# Editing a nanobody against a Weissella phage tail protein

A phenylalanine on a loop of the target, a phage tail protein from Weissella, sat at the heart of this site, surrounded by side chains from the starting nanobody's framework and binding loops (CDRs). Every structure and effect described here was computed, and none was measured.

Target sequence: MTSPLVELLRSLKKTLESETSIPVFFTWQDEQTFEPFIVLGEGNTDDSLSPKAGKAVTNLALQAHLFYPGESRIKVEDERNRVTGVLYKASNRIVNVASEVMKDDSVGREVYHVVITLSALI

Starting nanobody: QVQLQESGGGLVQAGGSLRLSCAGSGRTSSILNMAWFRQAPGKEREFVSSIIFIDDVTVYRDSVKGRFTIARDNAANAVYLQMNSLKPEDTAVYYCAARLLGSSEQYWGQGTQVTVSS

Predicted complex (target, then binder):
Amino acid sequence: MTSPLVELLRSLKKTLESETSIPVFFTWQDEQTFEPFIVLGEGNTDDSLSPKAGKAVTNLALQAHLFYPGESRIKVEDERNRVTGVLYKASNRIVNVASEVMKDDSVGREVYHVVITLSALI
Amino acid sequence: QVQLQESGGGLVQAGGSLRLSCAGSGRTSSILNMAWFRQAPGKEREFVSSIIFIDDVTVYRDSVKGRFTIARDNAANAVYLQMNSLKPEDTAVYYCAARLLGSSEQYWGQGTQVTVSS
């Protein structure tokens, strides 16, 4: 018996990996994992949109984190567009996808970190 | 499902050069990217350089930029690391790593020793 959140996460991982070929993890990675990769998780659920007399509708806020090599801003923008497009189309339950690109050099190499926030009704 | 074999290590004087090679076998047509890591005695393994096979995007550890160059032989599904202007602090076992398309697993070679004498 699998929760709707877990079903969505597994579907997103499968769709992302098949469409982008980028490895997807459910847990944060250390410096032994080299780019590119995606960390998918950290969701919150919220029933505030549920009709009182109808079926429950849970509003889910979920993050995806794309880590990409820091040598080409053009390449990471292309990958951001591709990854967000895949996420938006992965389920009709996804209602919003937003993203922000940051540069991180805390691990002794330049890494782009794309934080992608998506909302879904499950 | 991918086996990696490093070669080209050895002893060299400071200021010298070495070229490491990493050859893959097995499911090599599925390789997404490859990287070099290194580990000095008593230290954690650290990233050196990587290359994405689709678009040849490379990245280097800050301390090796301008001295090391990663390149691949597309036909052989292999990478090499040209190491110039070597310093004693480059002394380490150098490991090749690979990531396959659509997989969370990283594959590691056995390592090759590089020793830079002063």

Residues are numbered sequentially along each chain, without an antibody scheme. Every edit was made to the binder, starting from the baseline, the best design up to that round.

Round 1. Ser50His in CDR2 was predicted to impair binding severely. The small serine had only grazed target Phe34, and with histidine the nanobody could not be placed reliably. The ring probably needed more room than this spot offered.

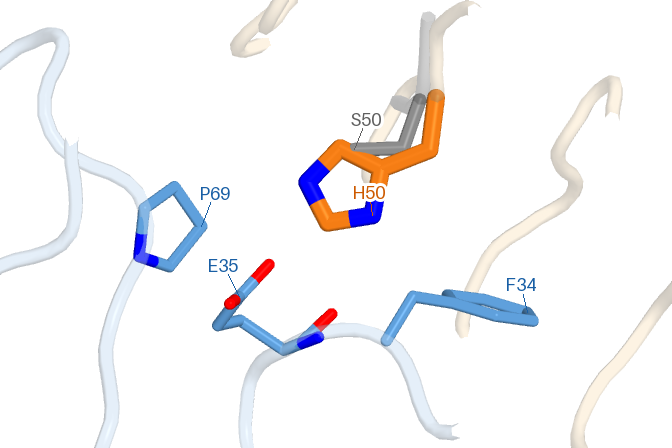
Ser50His beside target Phe34, Glu35 and Pro69, with the old side chain gray, the new one orange and target residues blue. In every panel, a dashed line is a polar contact in that particular model; the text follows the consensus of the predictions, so the two can differ.

Round 2. Ser50Arg, Thr58Ile, Arg99Gly and Ser103Tyr together were expected to reduce affinity greatly. No credible complex emerged. Binder Arg99 had rested on target Pro23, while the other three made only glancing contact. Losing that packing or crowding position 50 could explain the result, but the effects could not be separated.

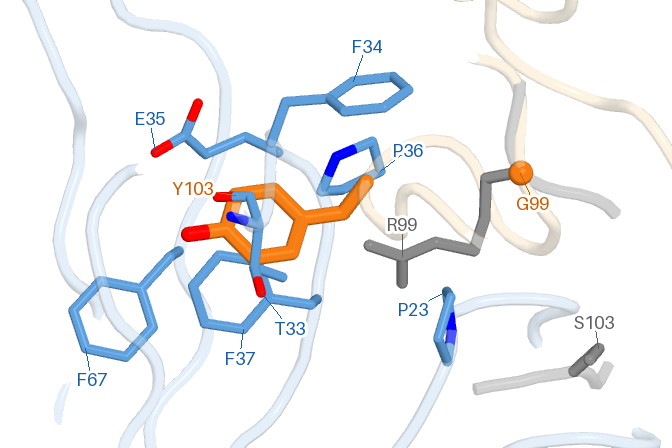
Arg99Gly and Ser103Tyr, laid onto the earlier design's pose, near target Pro23, Phe34 and Pro36.

Round 3. Leu101Tyr in CDR3 left predicted binding essentially unchanged. Both side chains lay against target Ser21, so the aromatic ring apparently found nothing extra to cover. Leucine was retained.

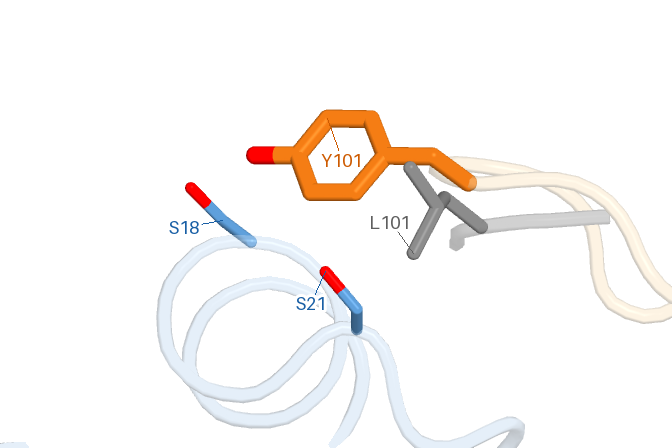
Leu101Tyr with target Ser18 and Ser21.

Round 4. Arg99Leu in CDR3 was predicted to impair binding sharply. Arginine had packed against target Pro23, and the leucine variant had no dependable placement. Since leucine can also pack on proline, arginine's reach or polar tip seemed to matter.

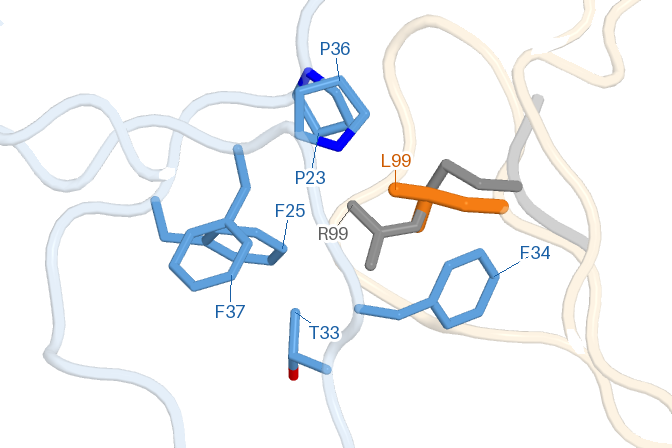
Arg99Leu among target Pro23, Phe25, Phe34 and Pro36.

Round 5. With Asp55Val in CDR2, expected affinity held about level. A hydrogen bond to target Tyr68 gave way to one from the binder's backbone to target Lys75, and binder Ala97 came off target Phe34. Gains and losses may have cancelled, and the edit was not kept.

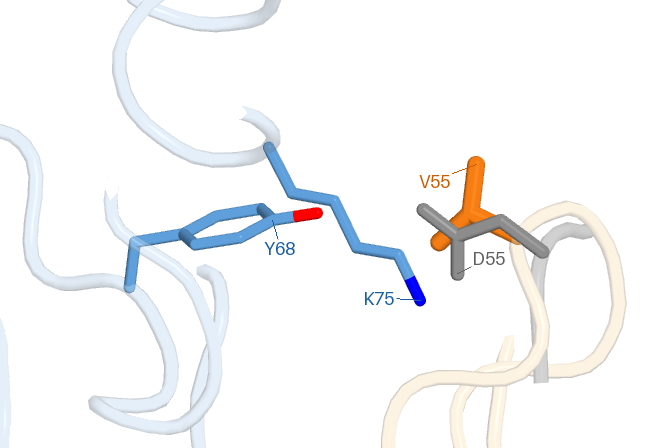
Asp55Val near target Tyr68 and Lys75.

Round 6. Thr58Arg in CDR2 was predicted to improve binding and gave a new baseline. The contacts did not explain why: either residue merely brushed target Glu71, while binder Asn33 lost its hydrogen bond to the target's Glu35 backbone and binder Ala97 left target Phe34. Longer-range attraction between arginine and the acidic Glu71 was one possibility.

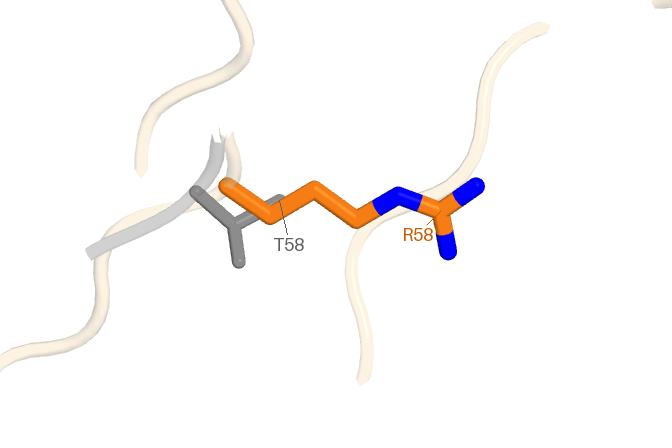
Thr58Arg, with no target residue close enough to be drawn.

Round 7. Combining Asn33Ile, Ala35Ser, Leu101Met and Gln106Arg was expected to reduce affinity drastically. The model found no convincing arrangement. Binder Asn33, Ala35 and Gln106 had all packed around target Phe34, with Gln106 also hydrogen-bonding to the target backbone at Gln32 and Phe34. Disturbing this cluster was the likely cause, though no single edit could be blamed.

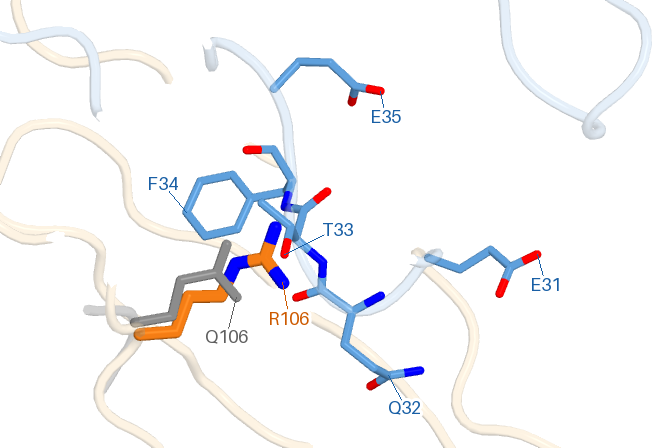
Gln106Arg, laid onto the earlier design's pose, beside target Gln32, Thr33 and Phe34.

Round 8. Val57Thr in CDR2 was predicted to impair binding. Valine had packed on target Pro69 and Lys75. Threonine, similar in shape but bearing a hydroxyl, hydrogen-bonded to Lys75 and leaned on target Glu71 instead of Pro69. Binder Asp55 also exchanged its hydrogen bond to target Tyr68 for a salt bridge with Lys75. The new polar contacts apparently did not repay those lost.

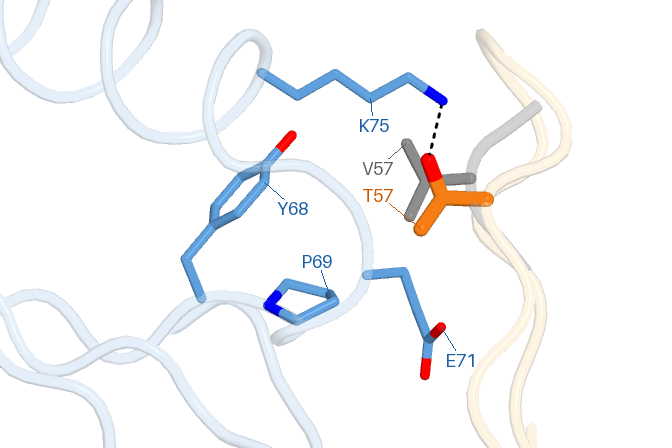
Val57Thr with target Tyr68, Pro69, Glu71 and Lys75.

Round 9. Arg99Leu, now on the Arg58 baseline, was again expected to reduce affinity greatly. In this baseline, Arg99 both covered target Pro23 and hydrogen-bonded to the target backbone at Phe34 and Pro36. A leucine side chain cannot make such bonds, which may be why no reliable complex was obtained.

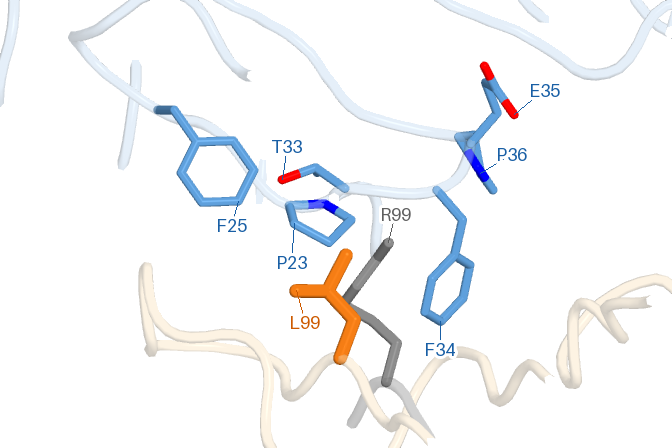
Arg99Leu near target Pro23, Phe34, Glu35 and Pro36.

Round 10. Leu32Phe, Ile52Asn, Ser104Pro and Gln106Leu were jointly predicted to impair binding severely. With the variant's position uncertain, only the old contacts offered clues. Ile52Asn put a polar amide where isoleucine had met the rings of target Pro36, Tyr68 and Pro69, and Gln106Leu removed an amide that had bonded to the target backbone. Either could have been costly.

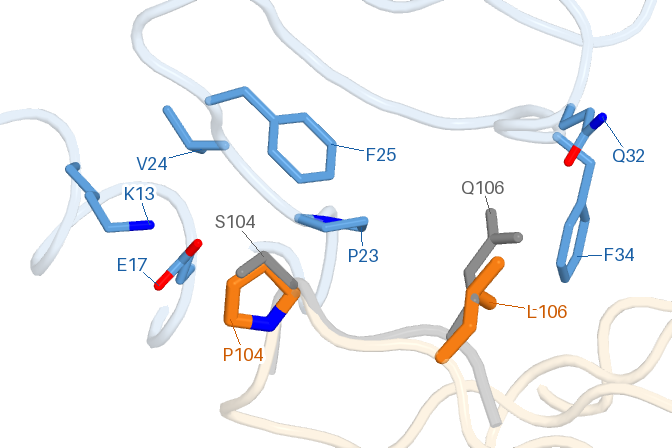
Ser104Pro and Gln106Leu with target Phe25, Gln32 and Phe34.

Round 11. Ser104Arg in CDR3 was expected to reduce affinity steeply. Serine had sat against target Phe25, and the arginine variant could not be positioned with confidence. A long, charged side chain may have been too bulky there, or repelled by nearby target Lys13.

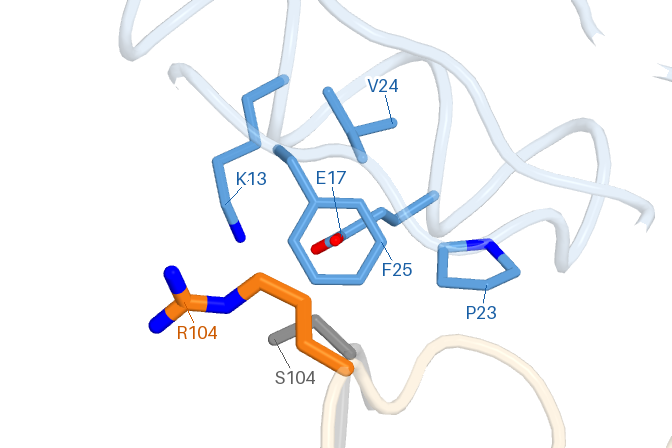
Ser104Arg near target Lys13, Glu17 and Phe25.

Round 12. Leu32Phe, Ile52Leu, Leu101Lys and Ser104Pro together were expected to enhance affinity, and all four entered the baseline. In CDR1, Leu32 had packed only on target Ser21, whereas phenylalanine spread across Ser21, Ile22, Pro23 and Pro36, a largely nonpolar patch suited to a broad ring. Binder Leu52 kept target Pro36 and Tyr68 but gave up Pro69, while Lys101 and Pro104 stayed on target Ser21 and Phe25, respectively. Binder Asn33 regained its bond to the target's Glu35 backbone, and binder Gly102 formed a backbone-to-backbone hydrogen bond with Ser21. Against that, binder Arg99 lost its bond to Pro36, and Gln106 left target Thr33. No edit could be credited alone, but tolerance of Phe32 and Pro104 here pointed to Ile52Asn or Gln106Leu as the trouble in round 10.

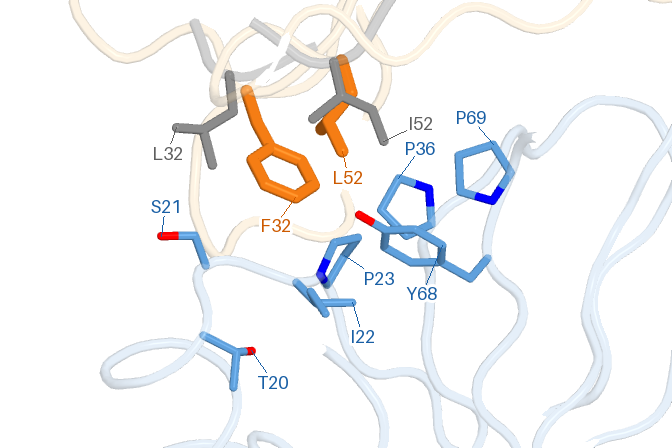
Leu32Phe and Ile52Leu with target Ser21, Ile22, Pro23, Pro36 and Tyr68.

Round 13. The set Asn33Arg, Met34Tyr, Arg99Gly and Gln106Thr was predicted to impair binding. Gly99 and Thr106 lost their predecessors' hydrogen bonds to the target backbone and scarcely reached target Phe34, and binder Phe32 slipped off target Ser21 and Ile22. The new Arg33 packed on target Pro23 and bonded to the backbone of target Pro36. It may have partly stood in for Arg99, softening the loss relative to earlier rounds that removed it.

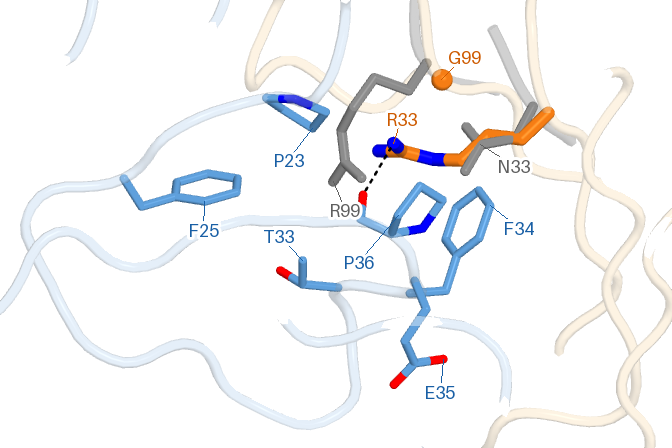
Asn33Arg and Arg99Gly around target Pro23, Phe34 and Pro36.

Round 14. Phe32Leu, Leu52Asn, Gly102Leu and Ser103Leu were expected to reduce affinity by a wide margin. Leu32 held only target Ser21, Asn52 abandoned target Pro36 and Tyr68, and Leu102 lost the backbone bond to Ser21. Leu103 found no lasting partner. This fitted a need for nonpolar bulk at positions 32 and 52, without isolating either.

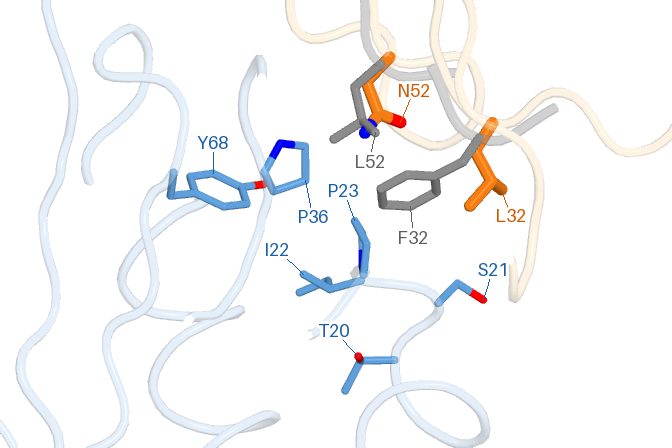
Phe32Leu and Leu52Asn with target Ser21, Pro23, Pro36 and Tyr68.

Round 15. Gly102Ser in CDR3 was predicted to impair binding. Serine preserved the backbone bond to target Ser21, and also packed on target Glu17 and hydrogen-bonded to its backbone. However, binder Ser50 lost its packing on target Phe34. Glycine's flexibility may have let the nanobody seat better, so added contacts at the edge came at a cost to the center.

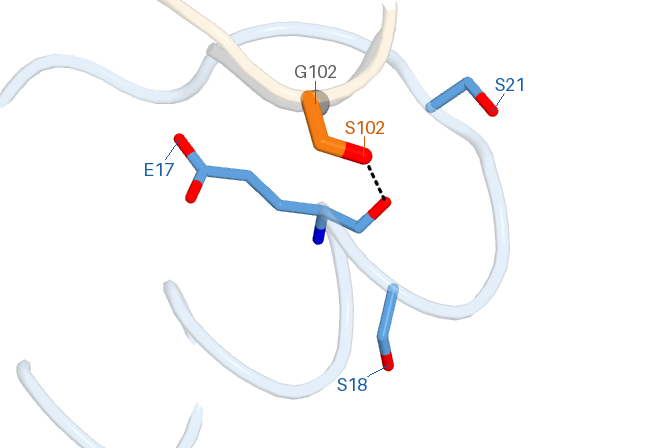
Gly102Ser beside target Glu17, Ser18 and Ser21.

Round 16. Val57Thr, repeated on the round 12 baseline, was predicted to improve binding and was kept. Threonine again hydrogen-bonded to target Lys75, but unlike in round 8 it retained valine's packing on target Pro69. The hydroxyl seemed to pay off when that packing survived, so the edit's value depended on the surrounding sequence.

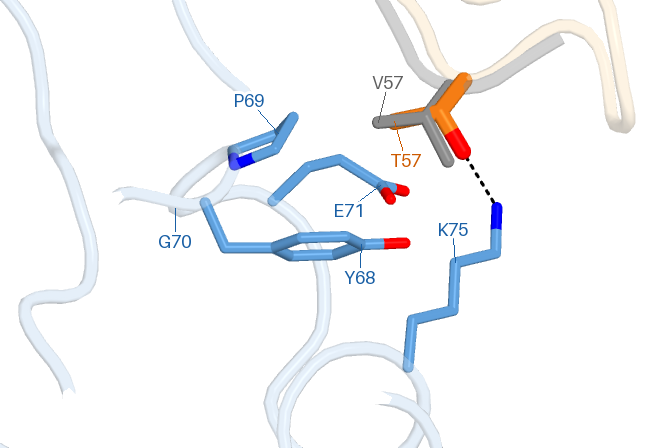
Val57Thr near target Tyr68, Pro69, Gly70 and Lys75.

The best design came from round 16 and carried Leu32Phe, Ile52Leu, Val57Thr, Thr58Arg, Leu101Lys and Ser104Pro. These edits were predicted to improve binding greatly over the start, with a confidently modelled interface.

Final nanobody: QVQLQESGGGLVQAGGSLRLSCAGSGRTSSIFNMAWFRQAPGKEREFVSSILFIDDTRVYRDSVKGRFTIARDNAANAVYLQMNSLKPEDTAVYYCAARLKGSPEQYWGQGTQVTVSS

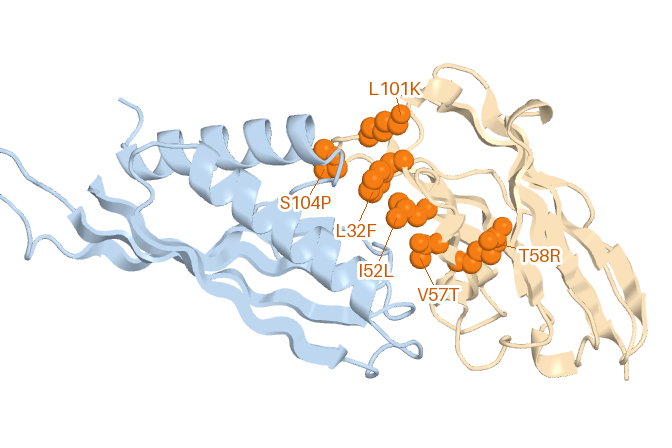
The final complex, with the target pale blue, the binder pale orange and side chains that differ from the start as orange spheres.

The predictions favored a binder that enclosed target Phe34 with framework Phe37 and Phe47, small Ala35 and Ser50, and polar Asn33 and Gln106. Those last two, with binder Arg99, hydrogen-bonded to the backbone of the same target loop. Around this core, the favored binder had an aromatic ring at 32 over target Pro23 and Pro36, an aliphatic side chain at 52, arginine at 58, glycine at 102 and a compact residue at 104 against target Phe25. Threonine suited position 57 when it could engage both target Pro69 and Lys75, while positions 55 and 101 appeared more tolerant. The predictions argued against bulk at 50, arginine at 104 and replacing Arg99, and, on evidence from combined edits only, against asparagine at 52 and replacing Gln106.